Changing a nanobody against a bacterial cytoskeletal protein

The target is a polymer-forming cytoskeletal protein from bacteria, or possibly one domain of it.

Target sequence: MSRIDSSSPRTAMITDQVEIKGTLAFDGSLEFNGIFEGEIISQGTLTIGSEAVIKAEIQAAKVIIRGKVQGNIIATESVEVCDKAELFGDVQTAKFIVAEAAVFRGRSDPIDGKSAAPEFAPVFRRLTPAPKSR

Its site is mostly strand (E19, I35, F36, E37, V53, I54, K55, K68, V69, Q70, E86, F88), with some loop residues (D16, Q17, S50, E51, A52, G67).

The binder is a 117-residue nanobody, numbered sequentially rather than by an antibody scheme.

Starting sequence: QVQLAESGGGLVQPGGSLRLSCSASGGFFKKYTFGWYRQAPGKQRELVASIGDSDSGNTNYADSVKGRFTISRDNVEKRVYLEMNNLKPEDTAVYYCNAKIFSFEYWGQGTQVTVSS

All structures and shifts in binding here are computed, and none is measured. Each candidate alters the template, meaning the best design so far, and is compared with it. The first template is the starting nanobody, which the model cannot place on the target with confidence.

Candidate 1. The binder's S103 lies in CDR3 and, without a reliable pose, has no assignable contacts. Is binding preserved with S103→V? Prediction: Preserved and improved, so this becomes the template. V103 rests against the target's Q70 and F88, and its backbone hydrogen-bonds to Q70. Valine probably offers the F88 ring a better nonpolar partner than serine does, and its branched shape may favor an extended backbone.

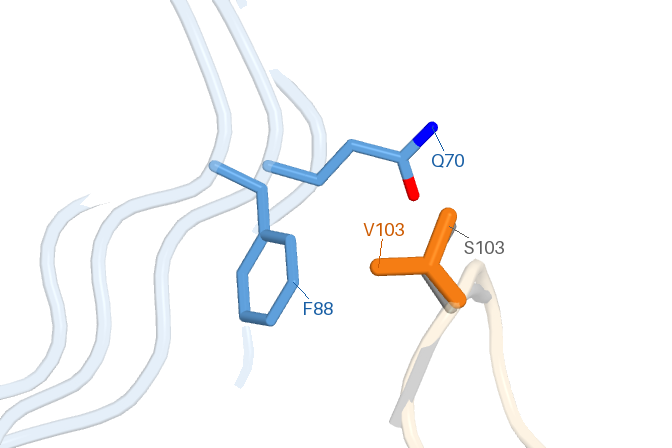
S103→V beside the target's Q70 and F88, with the old side chain in gray, the new one in orange and target residues in blue. The close-ups each come from a single predicted structure, whose polar contacts are dashed; the text follows the consensus of the predictions, so the two can differ.

Candidate 2. The binder's F102, also in CDR3, lies against the target's I35, E37, V53, I54 and K55. How does binding shift, if at all, with F102→W? Prediction: It shifts sharply downward, and the template stays. No reliable pose emerges. Tryptophan is still aromatic, but its larger double ring may fit this patch less comfortably.

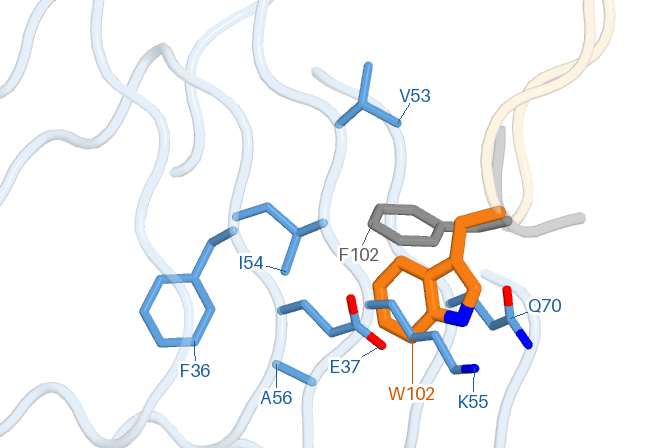
F102→W laid onto the template's pose, near the target's E37, V53, I54 and K55.

Candidate 3. The binder's G27, in CDR1, makes no lasting contact with the target. If I introduce G27→H, does binding go down? Prediction: Yes, it drops steeply, and the change is discarded. The model no longer settles on a placement. With no contact at G27 to lose, the cause is unclear, though this version of the loop may need glycine's flexibility or small size.

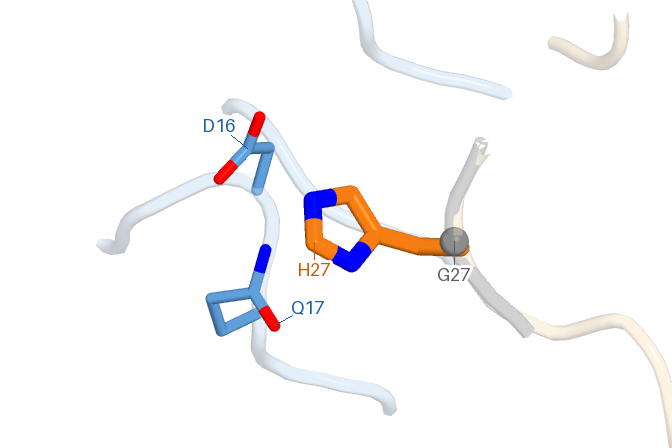
G27→H laid onto the template's pose, near the target's D16 and Q17.

Candidate 4. The binder's V103 touches the target's Q70 and F88, with a backbone hydrogen bond to Q70. Does binding survive V103→I? Prediction: Yes, it is essentially preserved, and the template keeps valine. I103 makes the same contacts. Both side chains are branched and nonpolar, and the extra carbon seems to add nothing useful.

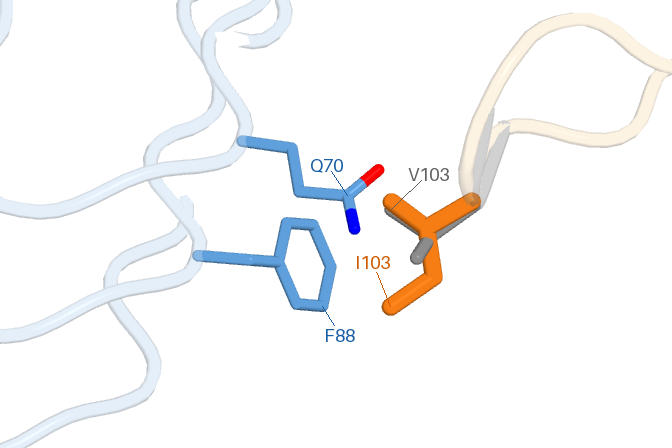
V103→I beside the target's Q70 and F88.

Candidate 5. Which way does binding move with V103→Y, which puts an aromatic ring where the binder's valine meets the target's Q70 and F88? Prediction: It moves far downward, so valine remains. The nanobody's position becomes uncertain. A nearby F88 does not guarantee useful ring stacking, and this spot appears to suit a more compact side chain.

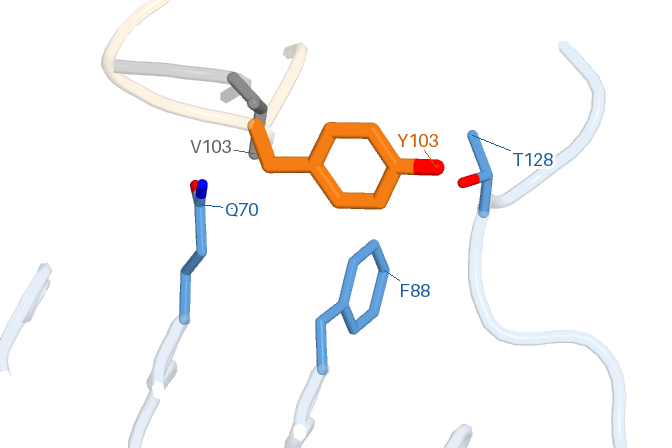
V103→Y with the target's Q70, F88 and T128.

Candidate 6. The binder's F102 covers the target's I35, V53 and I54 and also meets E37 and K55. If I make F102→N, does binding fall? Prediction: Yes, by a wide margin, and the template is unchanged. There is no trustworthy pose. A small polar amide probably cannot replace the broad nonpolar face that phenylalanine lays across these strands.

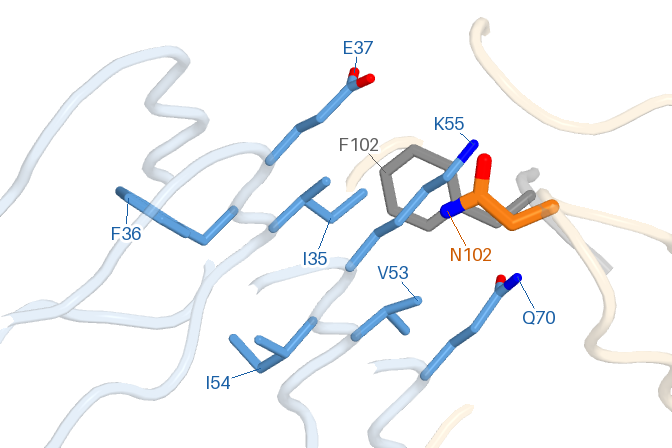
F102→N among the target's I35, E37, V53, I54 and K55.

Candidate 7. In the binder's CDR1, G27 has no steady partner, while F28 leans on the target's Q17, V18, E19 and I35. Is binding maintained with G27→H/F28→G? Prediction: Maintained and improved, and both changes enter the template. H27 lies against the target's D16 and Q17, while G28 only grazes I35. The binder's Q1 also gains contact with the target's E51 and V53. Since G27→H alone fares badly, glycine at 28 may supply the room or flexibility histidine needs. F28→G is not tested alone, so the gain belongs to the pair.

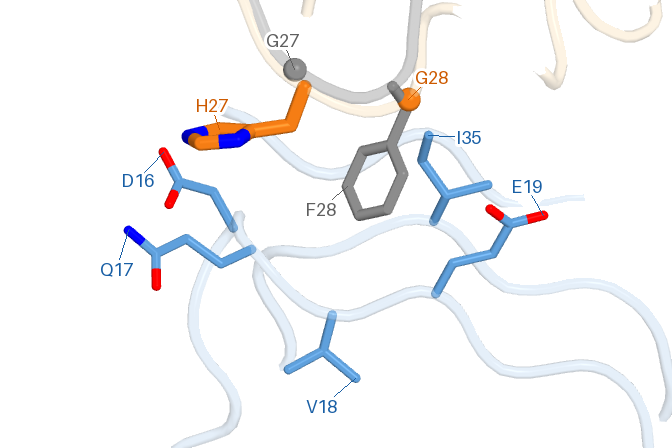
G27→H/F28→G near the target's D16, Q17, V18, E19 and I35.

Candidate 8. The binder's F104, in CDR3, nestles against the target's V53, K68, V69, Q70 and F88. What happens to binding with F104→T? Prediction: It falls heavily, so phenylalanine stays. The model finds no convincing arrangement. Threonine is probably too short and polar to span a patch that runs from V53 to F88.

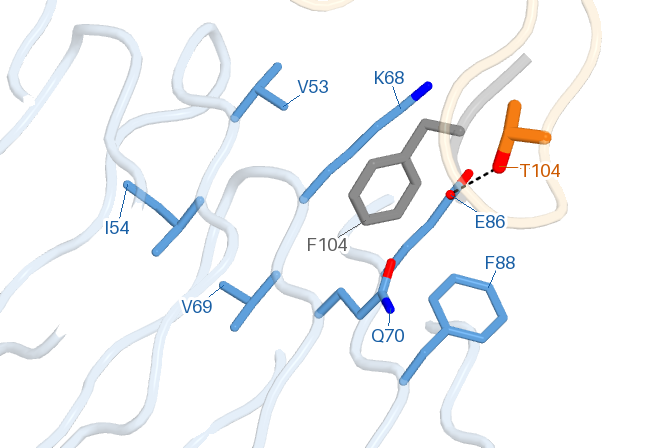
F104→T among the target's V53, K68, V69, Q70 and F88.

Candidate 9. The binder's Y32, in CDR1, has no persistent contact with the target. Does Y32→P lower binding? Prediction: Yes, it drops, and the change is left out. P32 has no steady partner either. The binder's H27 gains contact with the target's E51, but Q1 loses its packing on E51 and its hydrogen bonds to K68 and the S50 backbone. Proline restricts the backbone, so it may reshape CDR1 and disturb the nearby N-terminus.

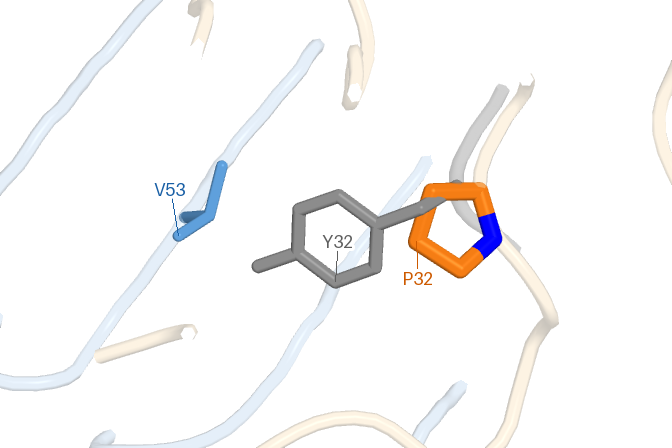
Y32→P near the target's V53.

Candidate 10. The binder's F102 covers the target's patch from I35 to K55, and F104 the one from V53 to F88. Is binding retained with F102→K/F104→S? Prediction: No, it is greatly reduced, and neither change is kept. No dependable pose remains. Lysine could in principle pair with the target's E37, but removing both rings probably sacrifices too much nonpolar packing. The two effects cannot be separated here.

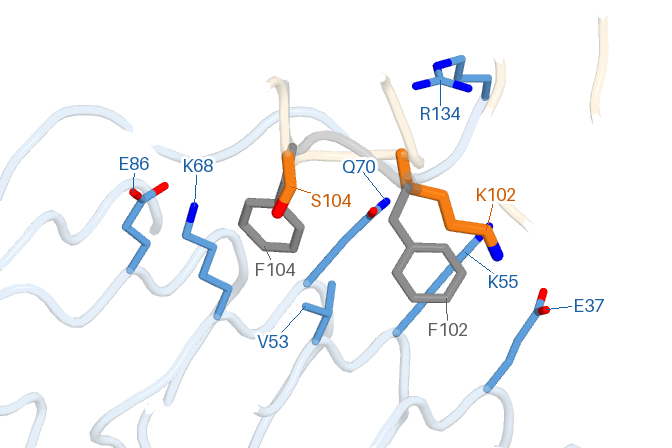
F102→K/F104→S laid onto the template's pose, near the target's E37, V53, K55, K68 and Q70.

Candidate 11. With H27 and G28 now in the template, the binder's V103 still meets the target's Q70 and F88. How does binding respond to V103→Y this time? Prediction: It shifts downward, though less severely than before, and valine is retained. Y103 keeps both contacts and the backbone hydrogen bond to Q70, so the contacts do not explain the loss. This template may simply be better able to hold its pose around an awkwardly large residue.

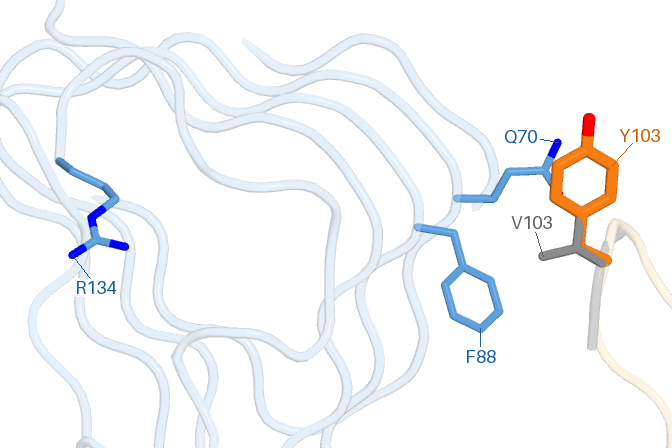
V103→Y with the target's Q70, F88 and R134.

Candidate 12. The binder's F102 reaches the target's E37 and K55, F104 reaches K68 and Q70, and both touch V53. If I introduce F102→D/F104→Q, does binding decline? Prediction: Yes, drastically, and the template stands. The model cannot dock this variant confidently. Although the target offers charged and polar partners, the rings probably use the carbon stems of those side chains as packing surface, which this polar pair would cover poorly.

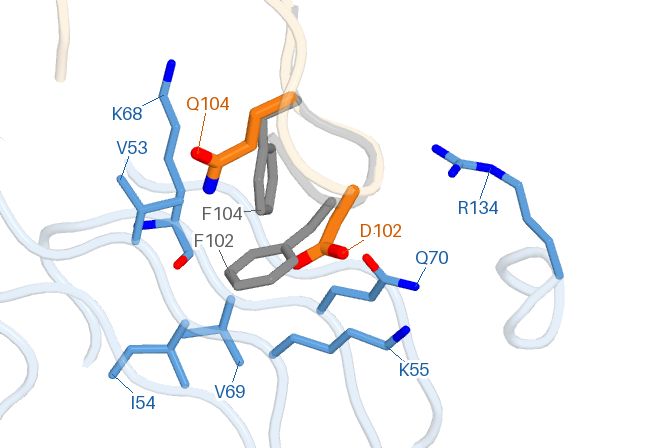
F102→D/F104→Q laid onto the template's pose, near the target's V53, K55, K68 and Q70.

Candidate 13. The binder's Y106, in CDR3, hydrogen-bonds to the target's K68. Is binding preserved with Y106→F, which removes the hydroxyl? Prediction: Preserved and improved, making this the new template. F106 packs against K68 instead, and the binder's Q1 also loses its hydrogen bond to that lysine. Hydrogen bonds to an exposed lysine compete with water and often contribute little, so a plain ring against its carbon chain may be worth more.

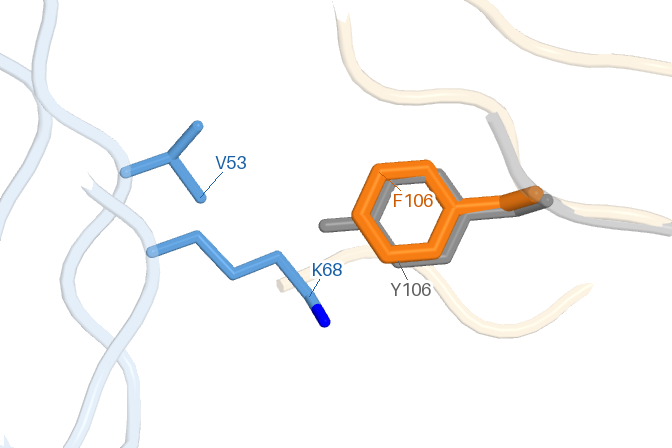
Y106→F near the target's V53 and K68.

Candidate 14. The binder's F102 still sits on the target's I35, E37, V53, I54 and K55. Does binding shift with F102→L? Prediction: It shifts far downward, and F102 is kept. The pose is no longer well defined. Leucine is nonpolar but smaller and not flat, which suggests that this patch needs the size and shape of a phenyl ring as well as its hydrophobicity.

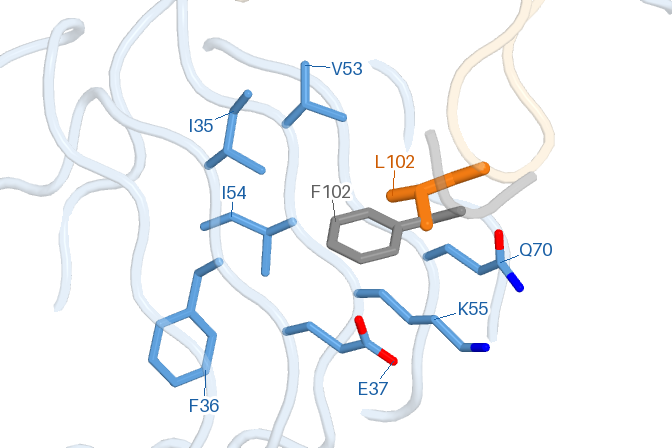
F102→L among the target's I35, E37, V53, I54 and K55.

Candidate 15. The binder's H27 rests on the target's loop residues D16 and Q17. If I try H27→K, does binding go down? Prediction: Yes, it drops, so histidine stays. K27 touches D16 but loses Q17, and no salt bridge appears despite the opposite charges. In this version of CDR1, a compact ring seems to cover the two residues better than a flexible chain.

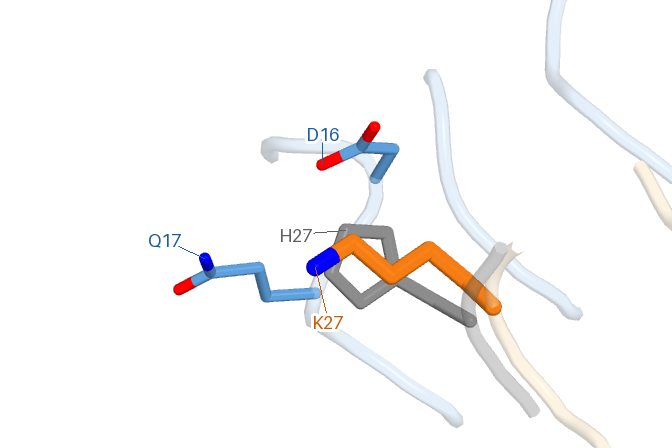
H27→K beside the target's D16 and Q17.

Candidate 16. The binder's F104 contacts the target's V53, K68, V69, Q70 and F88. Does binding hold up with F104→H? Prediction: No, it is reduced, and the change is dropped. H104 keeps the target's K68, V69 and F88 and adds a hydrogen bond to E86, but loses V53 and Q70. The binder's K31 newly touches the target's I35. A smaller, polar ring apparently preserves the pose where threonine cannot, yet the new bond seems not to repay the lost packing.

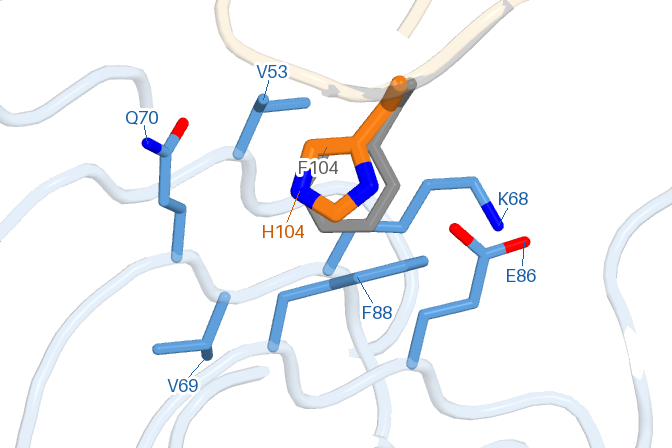
F104→H with the template laid onto the new pose, near the target's V53, K68, Q70, E86 and F88.

Candidate 17. The binder's G28 only brushes the target's I35, while F102 lies on I35, E37, V53, I54 and K55. Where does binding go with G28→L/F102→W? Prediction: It goes down, and the template is unchanged. L28 packs against the target's E19 and I35, and W102 keeps all of phenylalanine's partners. The binder's K31 gains contact with I35 but loses its salt bridge to the target's E37. The added bulk may displace K31, though neither change can be singled out.

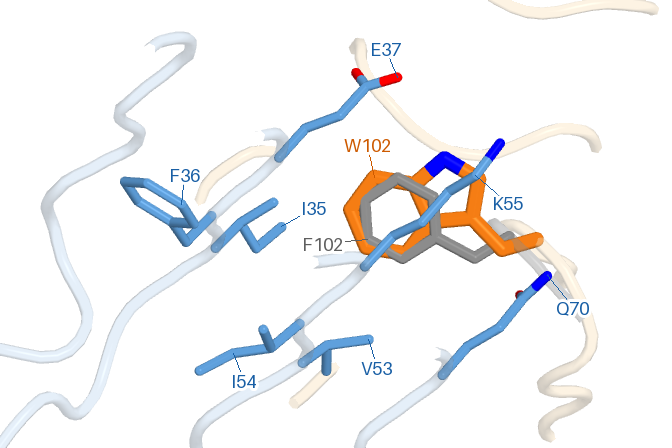
The F102→W change among the target's I35, E37, V53, I54 and K55.

The best design overall is candidate 13, which carries G27→H/F28→G/S103→V/Y106→F. Its predicted binding is far better than that of the starting nanobody, although the modelled interface is only moderately confident.

Final sequence: QVQLAESGGGLVQPGGSLRLSCSASGHGFKKYTFGWYRQAPGKQRELVASIGDSDSGNTNYADSVKGRFTISRDNVEKRVYLEMNNLKPEDTAVYYCNAKIFVFEFWGQGTQVTVSS

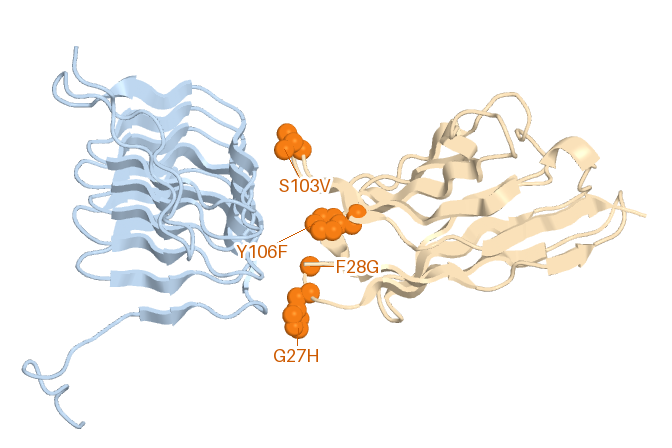
The whole final complex, with the target in pale blue, the binder in pale orange and side chains that differ from the start as orange spheres.

What does this target want from a binder? The predictions favor a nonpolar CDR3 lying across its strands. The binder's F102 covers the target's I35, E37, V53, I54 and K55, and F104 covers V53, K68, V69, Q70 and F88. Phenylalanine outperforms every replacement tried at both positions. Between them, position 103 favors valine or isoleucine against Q70 and F88, and position 106 favors phenylalanine over tyrosine against K68. The binder's I101, never varied, adds packing on I35 and V53.

Around that core, the predictions favor histidine at binder position 27, against the target's D16 and Q17, provided it comes with glycine at 28. Two unvaried binder residues supply polar contacts in the model: K31 forms salt bridges with the target's E19 and E37, and the framework residue Q1 hydrogen-bonds to S50 and E51.

The predictions weigh against smaller or polar residues at binder positions 102 and 104, tryptophan at 102, tyrosine at 103, lysine at 27 and proline at 32. Although this site has many charged residues, the model generally prefers well-fitted packing to side chains that merely offer a complementary charge or another hydrogen bond.